Side-chain swaps in a nanobody against a winged helix protein

The target is a winged helix DNA-binding domain-containing protein from Bacteroidales.

Target sequence: MFKELDPLLHSQLRLAVMSILLSVEEADFVYLKEKTEATAGNLSVQIDKLNEAGYIQVEKSFVGKKARTIR

Starting nanobody, numbered sequentially along the chain: QVQLQESGGGLVQAGGSLRLSCAASGGTISSYNMAWFRQAPGKAREFAAGISSGGGSTDYEDSVKGRFTISRDNAKNTMYLQMNSLKPEDTAVYYCAAFNIVLNQGDGRLRVTIYWGKGTQVTVSS

Co-folded model of the target and the binder:
């Protein structure tokens, strides 16, 4: 699946996701998909790549987070 | 609270080189991702280069790949951008940023903390 994606398109989407995230305090998948106009599959791949590269830290707790109302 | 100060900008001829520095104070950068953004006259601020805290990975905007090199020295609390083979289109104010992105697995939300530098001007003459 992922090996069939155009490397140039992959790179451009990854940088777009990064740029969008650095303009907000909080985002979810729906917001990112809307702003990038990417498919859900391509966006998911880029979030995984950002995590693998060490830009994104994963919070493993499912309890106690206050919801935030932002863009 | 981390405070960032860029230095190393200036006027350079096309084909020349500059090295930008981003010195941090009020906190350590060791746990932060770092990035350089640039803003040319009349254009939006755009990502140029990034370096992760956790994996040592680097990323570059396509137009600077092979010419720019981002690096960090956590012991000196400083990030660098080596800019070679400069072109007039690289003329911009360059901003450093320190940031964290946390993904909550429970709700799929991404939270971002970012600190910005004040910017340093780079002007490349033809």
């Amino acid at each position: 699946m992922f090996k069939e994606l155009d490397p140039l398109l992959h790179s451009q989407l990854r940088l777009a996701v990064m740029s969008i995230l650095l303009s907000v305090e909080e985002a979810d998948f729906v917001y990112l998909k809307e702003k990038t106009e990417a498919t859900a599959g391509n966006l998911s791949v880029q979030i995984d790549k950002l995590n693998e590269a060490g830009y994104i830290q994963v919070e493993k707790s499912f309890v106690g987070k206050k919801a935030r109302t932002i863009r | 609270q981390v405070q960032l100060q860029e230095s190393g900008g200036g006027l350079v001829q096309a084909g020349g080189s500059l090295r930008l520095s981003c010195a941090a104070s009020g906190g350590t950068i060791s746990s932060y991702n770092m990035a350089w953004f640039r803003q040319a006259p009349g254009k939006a601020r755009e990502f140029a280069a990034g370096i992760s805290s956790g994996g040592g990975s680097t990323d570059y905007e396509d137009s600077v790949k092979g010419r720019f090199t981002i690096s960090r020295d956590n012991a000196k609390n400083t990030m660098y951008l080596q800019m070679n083979s400069l072109k007039p289109e690289d003329t911009a104010v360059y901003y450093c940023a320190a940031f964290n992105i946390v993904l909550n697995q429970g709700d799929g939300r991404l939270r971002v903390t970012i600190y910005w530098g004040k910017g340093t001007q780079v002007t490349v003459s033809s």

Every structure and outcome described here is a computed prediction, not an experimental measurement.

1. The first mutant, V102R, replaces a CDR3 valine that rests against target Glu59. In this binder, the swap is predicted to boost binding. Arg102 keeps the contact and adds a salt bridge to Glu59, while binder Arg111 gains one to target Glu26. Better charge pairing probably contributes, and this mutant becomes the reference, the design to beat.

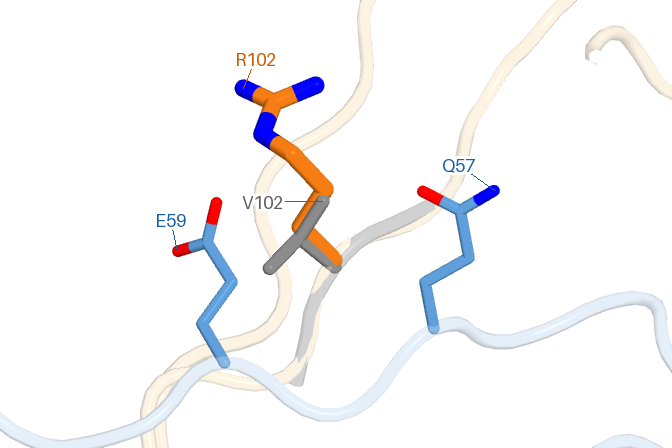
V102R beside target Gln57 and Glu59, with the old side chain gray, the new one orange and target residues blue. In every panel, a dashed line is a polar contact in that particular model; the discussion ignores those that don't recur across predictions.

2. S57L changes a CDR2 serine that touches target Ala53 and hydrogen-bonds to its backbone. Predicted binding deteriorates sharply versus the reference. Leucine still touches Ala53, but its side chain cannot make the bond. Binder Ser52 also loses its bond to Ala53 and its contact with target Tyr55, and binder Asp59 loses its bond to Tyr55. The extra bulk seems to unsettle a whole polar network.

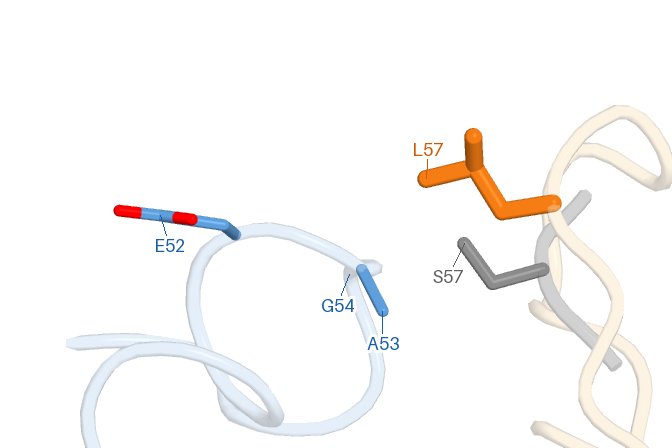
S57L with target Glu52, Ala53 and Gly54.

3. D59T removes a CDR2 aspartate that forms a salt bridge with target Arg14 and both touches and hydrogen-bonds to target Tyr55. The mutant's affinity is estimated to be close to that of the reference. Thr59 retains only the hydrogen bond, which suggests that the salt bridge is dispensable. The reference keeps Asp59.

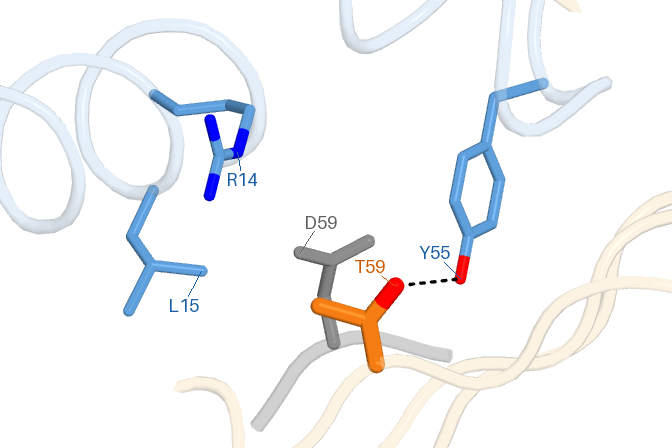
D59T with target Arg14, Leu15 and Tyr55.

4. R109N replaces a CDR3 arginine that lies against target Glu26 and Asp28, forming salt bridges with both. Under this swap, modelled binding is much worse. Asn109 touches both acids and hydrogen-bonds to Glu26, and binder Asn104 gains a bond to target Ser61. These neutral bonds apparently cannot replace a positive charge beside this acidic loop.

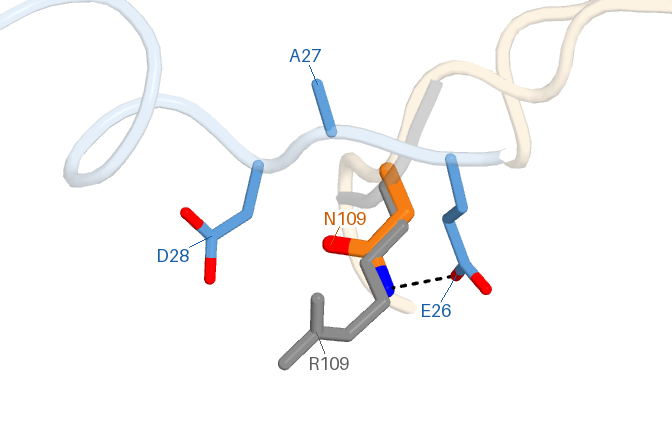
R109N with target Glu26, Ala27 and Asp28.

5. R102S shortens the binder arginine that contacts target Glu59 and pairs with its charge. The swap is predicted to reduce binding greatly. The mutant cannot be placed reliably on the target, so its contacts are unknown. Serine offers neither arginine's charge nor the nonpolar bulk of the earlier valine, and it may leave too little against Glu59.

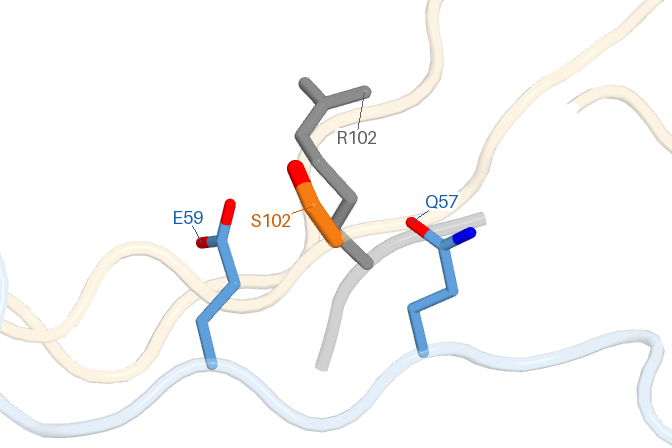
R102S laid onto the reference pose, with target Gln57 and Glu59.

6. L103K alters a CDR3 residue whose backbone hydrogen-bonds to the backbones of target Gln57 and Glu59. Computed binding holds steady, and the swap is not kept. Lys103 preserves both bonds and reaches target Ile56 and Val58, while binder Leu110 loses touch with Ile56. The position probably tolerates the change because it holds the target strand through its main chain.

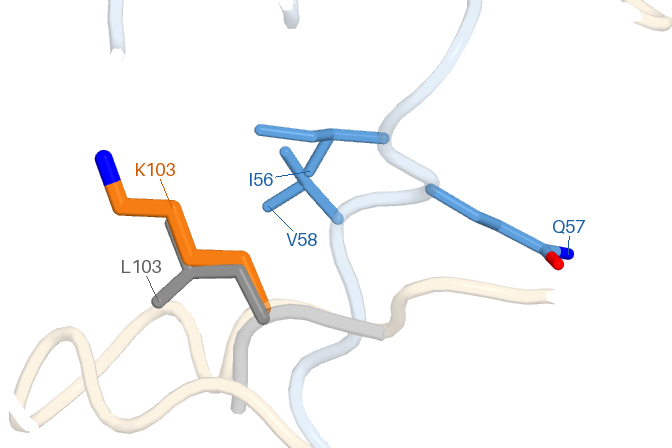
L103K with target Ile56, Gln57 and Val58.

7. F99M replaces a CDR3 ring that nestles against target Met18, Leu22 and Tyr55. Affinity is estimated to be far lower than that of the reference. No dependable model of the complex emerges. Methionine is also hydrophobic, but its flexible chain may be a poor substitute for a broad, rigid ring between the target's helix and Tyr55.

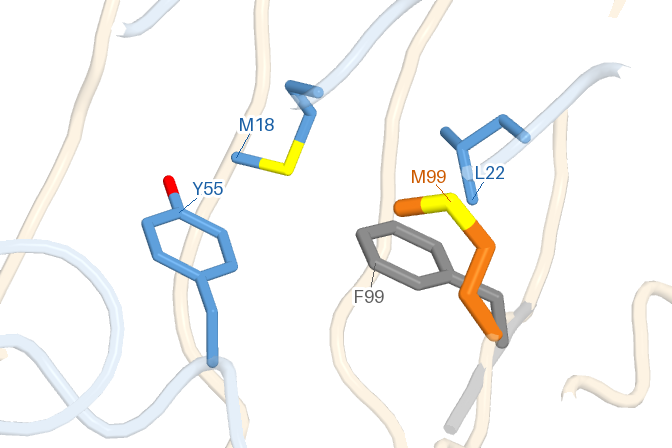
F99M laid onto the reference pose, with target Met18, Leu22 and Tyr55.

8. S52T/V112T changes two loops at once. In CDR2, Ser52 hydrogen-bonds to the backbone of target Ala53 and touches Gly54 and Tyr55. In CDR3, Val112 touches target Leu21 and shares a backbone hydrogen bond with target Glu25. Under the pair, predicted binding is better, and both swaps enter the reference. Thr52 keeps its packing but loses the Ala53 bond. Thr112 keeps valine's contacts, reaches target Leu22 and hydrogen-bonds to the Leu21 backbone. A hydroxyl on a valine-shaped side chain is a plausible source of the gain, although this mutant cannot separate the two swaps.

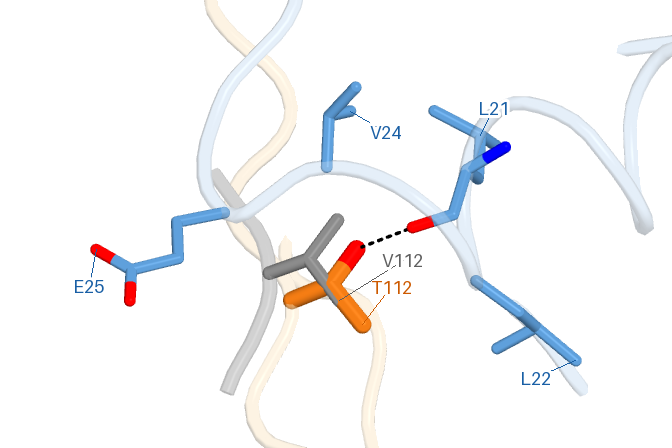
V112T with target Leu21, Leu22, Val24 and Glu25.

9. G106P/R109Y alters two CDR3 residues: Gly106, which only grazes target Ser61, and Arg109, which forms salt bridges with target Glu26 and Asp28. In this binder, the pair is expected to reduce binding severely. The binding geometry is left uncertain. Loss of the positive charge would fit the R109N result, but proline may also distort the loop, so neither swap can take the blame alone.

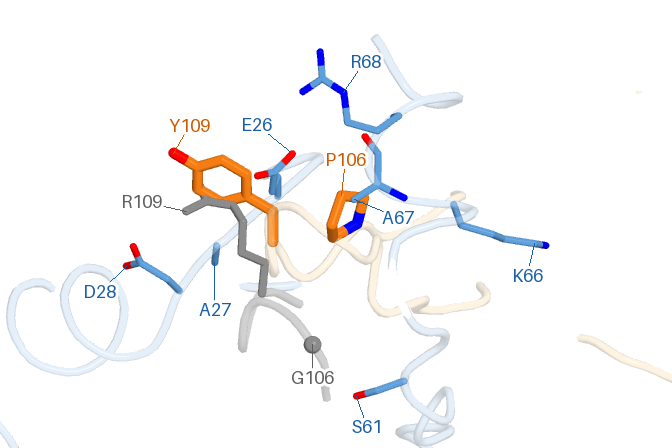
G106P/R109Y laid onto the reference pose, with target residues including Glu26, Asp28 and Ser61.

10. I101N replaces a CDR3 isoleucine that sits among target Leu21, Leu22 and Ile56 and pairs its backbone with that of target Gln57. Modelled binding deteriorates steeply versus the reference. No convincing bound arrangement is found. Burying a polar amide among three nonpolar side chains would probably cost it the hydrogen bonds it makes with water and return little.

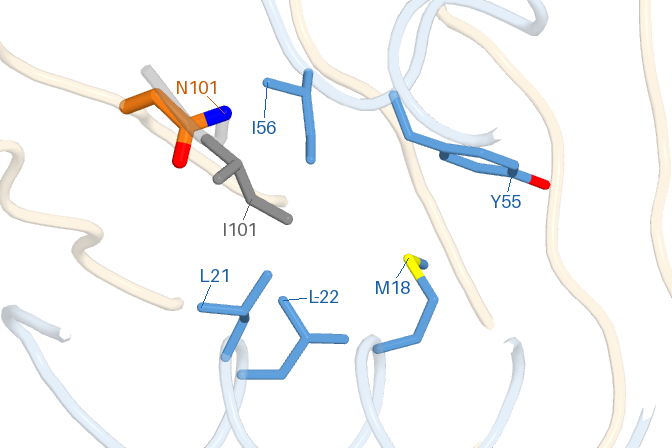
I101N laid onto the reference pose, with target residues including Leu21, Leu22 and Ile56.

11. F99S/R102S removes both the binder ring that touches target Leu22 and Tyr55 and the arginine paired with target Glu59. The mutant's affinity is estimated to be far below that of the reference. Its position on the target is unresolved. R102S was already very damaging alone, so the separate cost of F99S cannot be read here.

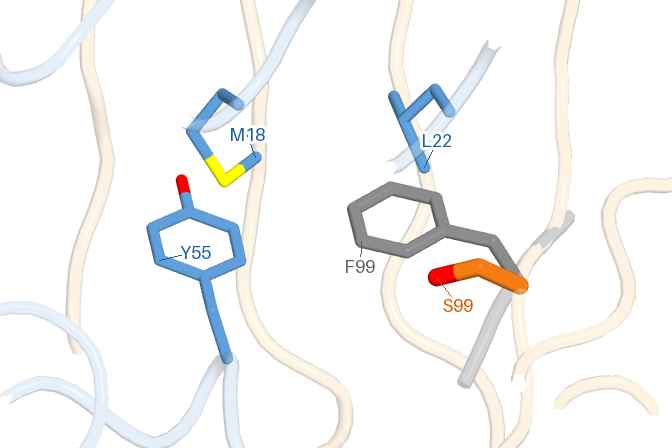
F99S laid onto the reference pose, with target Met18, Leu22 and Tyr55.

12. L110F enlarges a CDR3 leucine that contacts target Leu21 and Ile56 and shares a backbone hydrogen bond with target Ala27. Under L110F, computed binding is better, and the mutant becomes the reference. Phe110 keeps those interactions and also presses against target Ala27, Asp28, Leu32 and Ile47. The ring appears to fill a largely hydrophobic pocket that leucine only partly occupies.

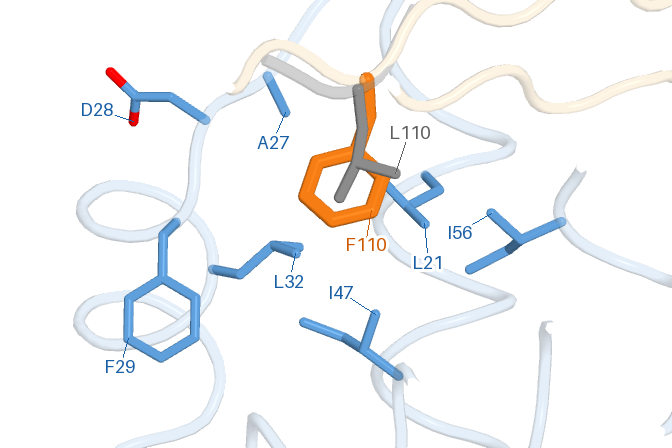
L110F with target Leu21, Ala27, Asp28, Phe29, Leu32, Ile47 and Ile56.

13. T112D replaces the binder threonine that touches target Leu21 and Leu22 and hydrogen-bonds to the target backbone at Leu21 and Glu25. The swap is predicted to reduce binding drastically. There is no trustworthy structure to inspect, but a charged aspartate side chain cannot donate threonine's hydrogen bond. Since valine serves here without that bond, the larger problem is probably a negative charge beside two leucines and an acidic loop.

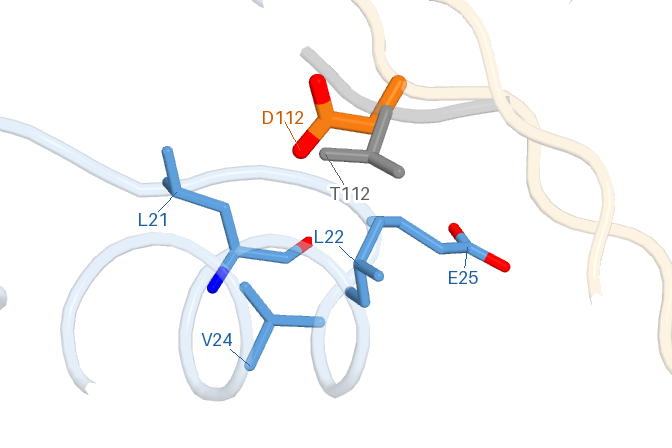
T112D laid onto the reference pose, with target Leu21, Leu22, Val24 and Glu25.

14. R102V restores the binder's original valine in place of the arginine paired with target Glu59. Predicted binding holds steady versus the reference, which keeps Arg102. Valine still touches Glu59, but the salt bridge goes, as does a hydrogen bond from binder Asn104 to Glu59. The charge seems to matter less than in the first mutant, perhaps because the interface has improved elsewhere; the contacts alone do not explain the difference.

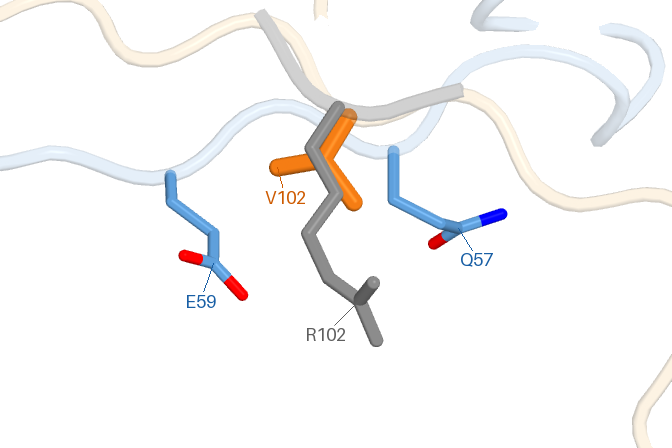
R102V with target Gln57 and Glu59.

15. T52S reverts the CDR2 threonine that lies against target Gly54 and Tyr55. Affinity is estimated to be close to that of the reference, and Thr52 stays. Ser52 touches only Tyr55, and binder Asn104 loses its contacts with target Glu59 and Phe62. The extra methyl group appears to matter little, which points to V112T as the likelier source of the gain in the eighth mutant.

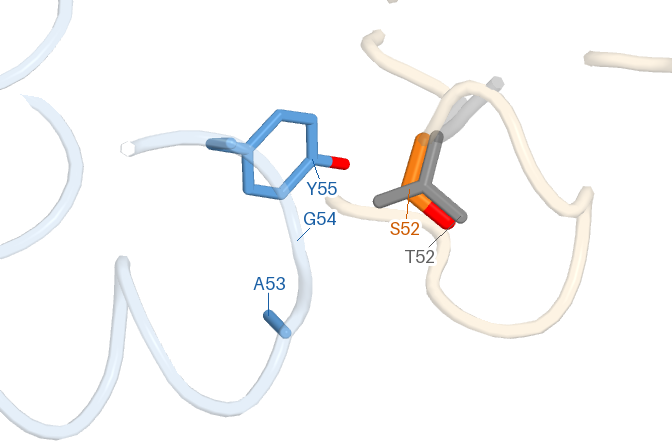
T52S with target Ala53, Gly54 and Tyr55.

16. I114V trims a CDR3 isoleucine that leans on target Leu22. Under this swap, modelled binding is essentially unaffected, and the reference is unchanged. Val114 still reaches Leu22, binder Phe37 gains a contact with target Ser19, and binder Asn104 again lets go of target Glu59 and Phe62. The smaller branched side chain seems sufficient.

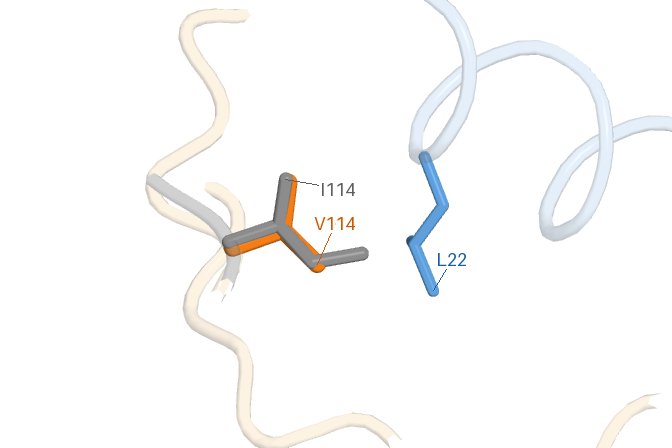
I114V with target Leu22.

17. F110N replaces the binder ring surrounded by target Leu21, Ala27, Asp28, Leu32, Ile47 and Ile56. In this binder, the swap is expected to reduce binding greatly. The complex can no longer be modelled with confidence. Asparagine probably leaves the pocket underfilled and brings a polar group into it, consistent with a preference for phenylalanine, then leucine, then asparagine.

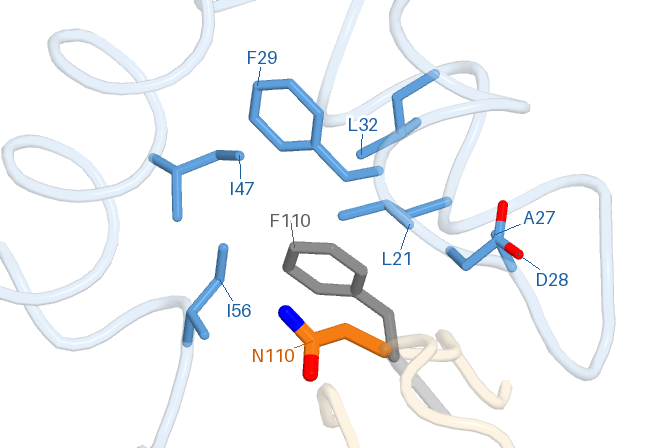
F110N laid onto the reference pose, with target residues including Leu21, Leu32, Ile47 and Ile56.

18. G106L adds a side chain to a CDR3 glycine that now just brushes target Phe62. Computed binding stays level with the reference, and the swap is not kept. Leu106 contacts target Ser61, while binder Asn104 loses its hydrogen bond to target Glu59. This position probably lies at the rim of the interface, where bulk fits but adds little.

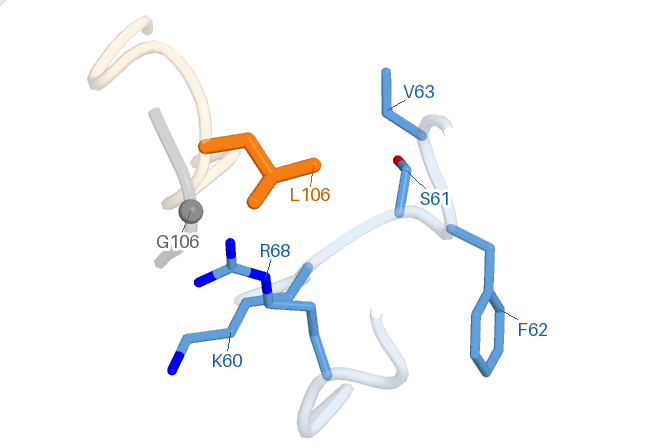
G106L with target Lys60, Ser61, Phe62, Val63 and Arg68.

The best design overall is the twelfth mutant, which carries S52T/V102R/L110F/V112T. It is predicted to bind far better than the starting nanobody, and its interface is modelled with confidence.

Final sequence: QVQLQESGGGLVQAGGSLRLSCAASGGTISSYNMAWFRQAPGKAREFAAGITSGGGSTDYEDSVKGRFTISRDNAKNTMYLQMNSLKPEDTAVYYCAAFNIRLNQGDGRFRTTIYWGKGTQVTVSS

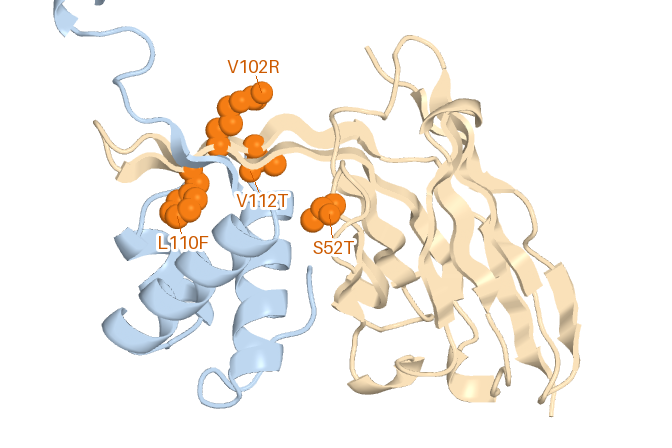
The final complex, with the target pale blue, the binder pale orange and the side chains changed by S52T/V102R/L110F/V112T as orange spheres.

The predictions favor a binder whose CDR3 covers the hydrophobic surface around target Leu21, Leu22, Tyr55 and Ile56. On the binder, that means an aromatic ring at 99, a nonpolar side chain such as isoleucine at 101, and a large hydrophobic one at 110, where phenylalanine is the best tried. Position 112 suits a small, branched, uncharged residue, probably threonine for its extra hydrogen bond. Backbone bonds to target Glu25, Ala27, Gln57 and Glu59 flank this core.

Around the core, the predictions favor binder Arg109 beside the acidic loop at target Glu26, and binder Arg102 against target Glu59, although valine does about as well at 102 in the final design. In CDR2 they favor small polar residues: serine at 57, serine or threonine at 52, and a hydrogen-bonding partner for target Tyr55 at 59. Binder positions 103, 106 and 114 each tolerate the single swap tried alone there. The changes to avoid in the binder are polar side chains at 101 or 110, loss of the ring at 99, a negative charge at 112, loss of the positive charge at 109, serine at 102 and hydrophobic bulk at 57.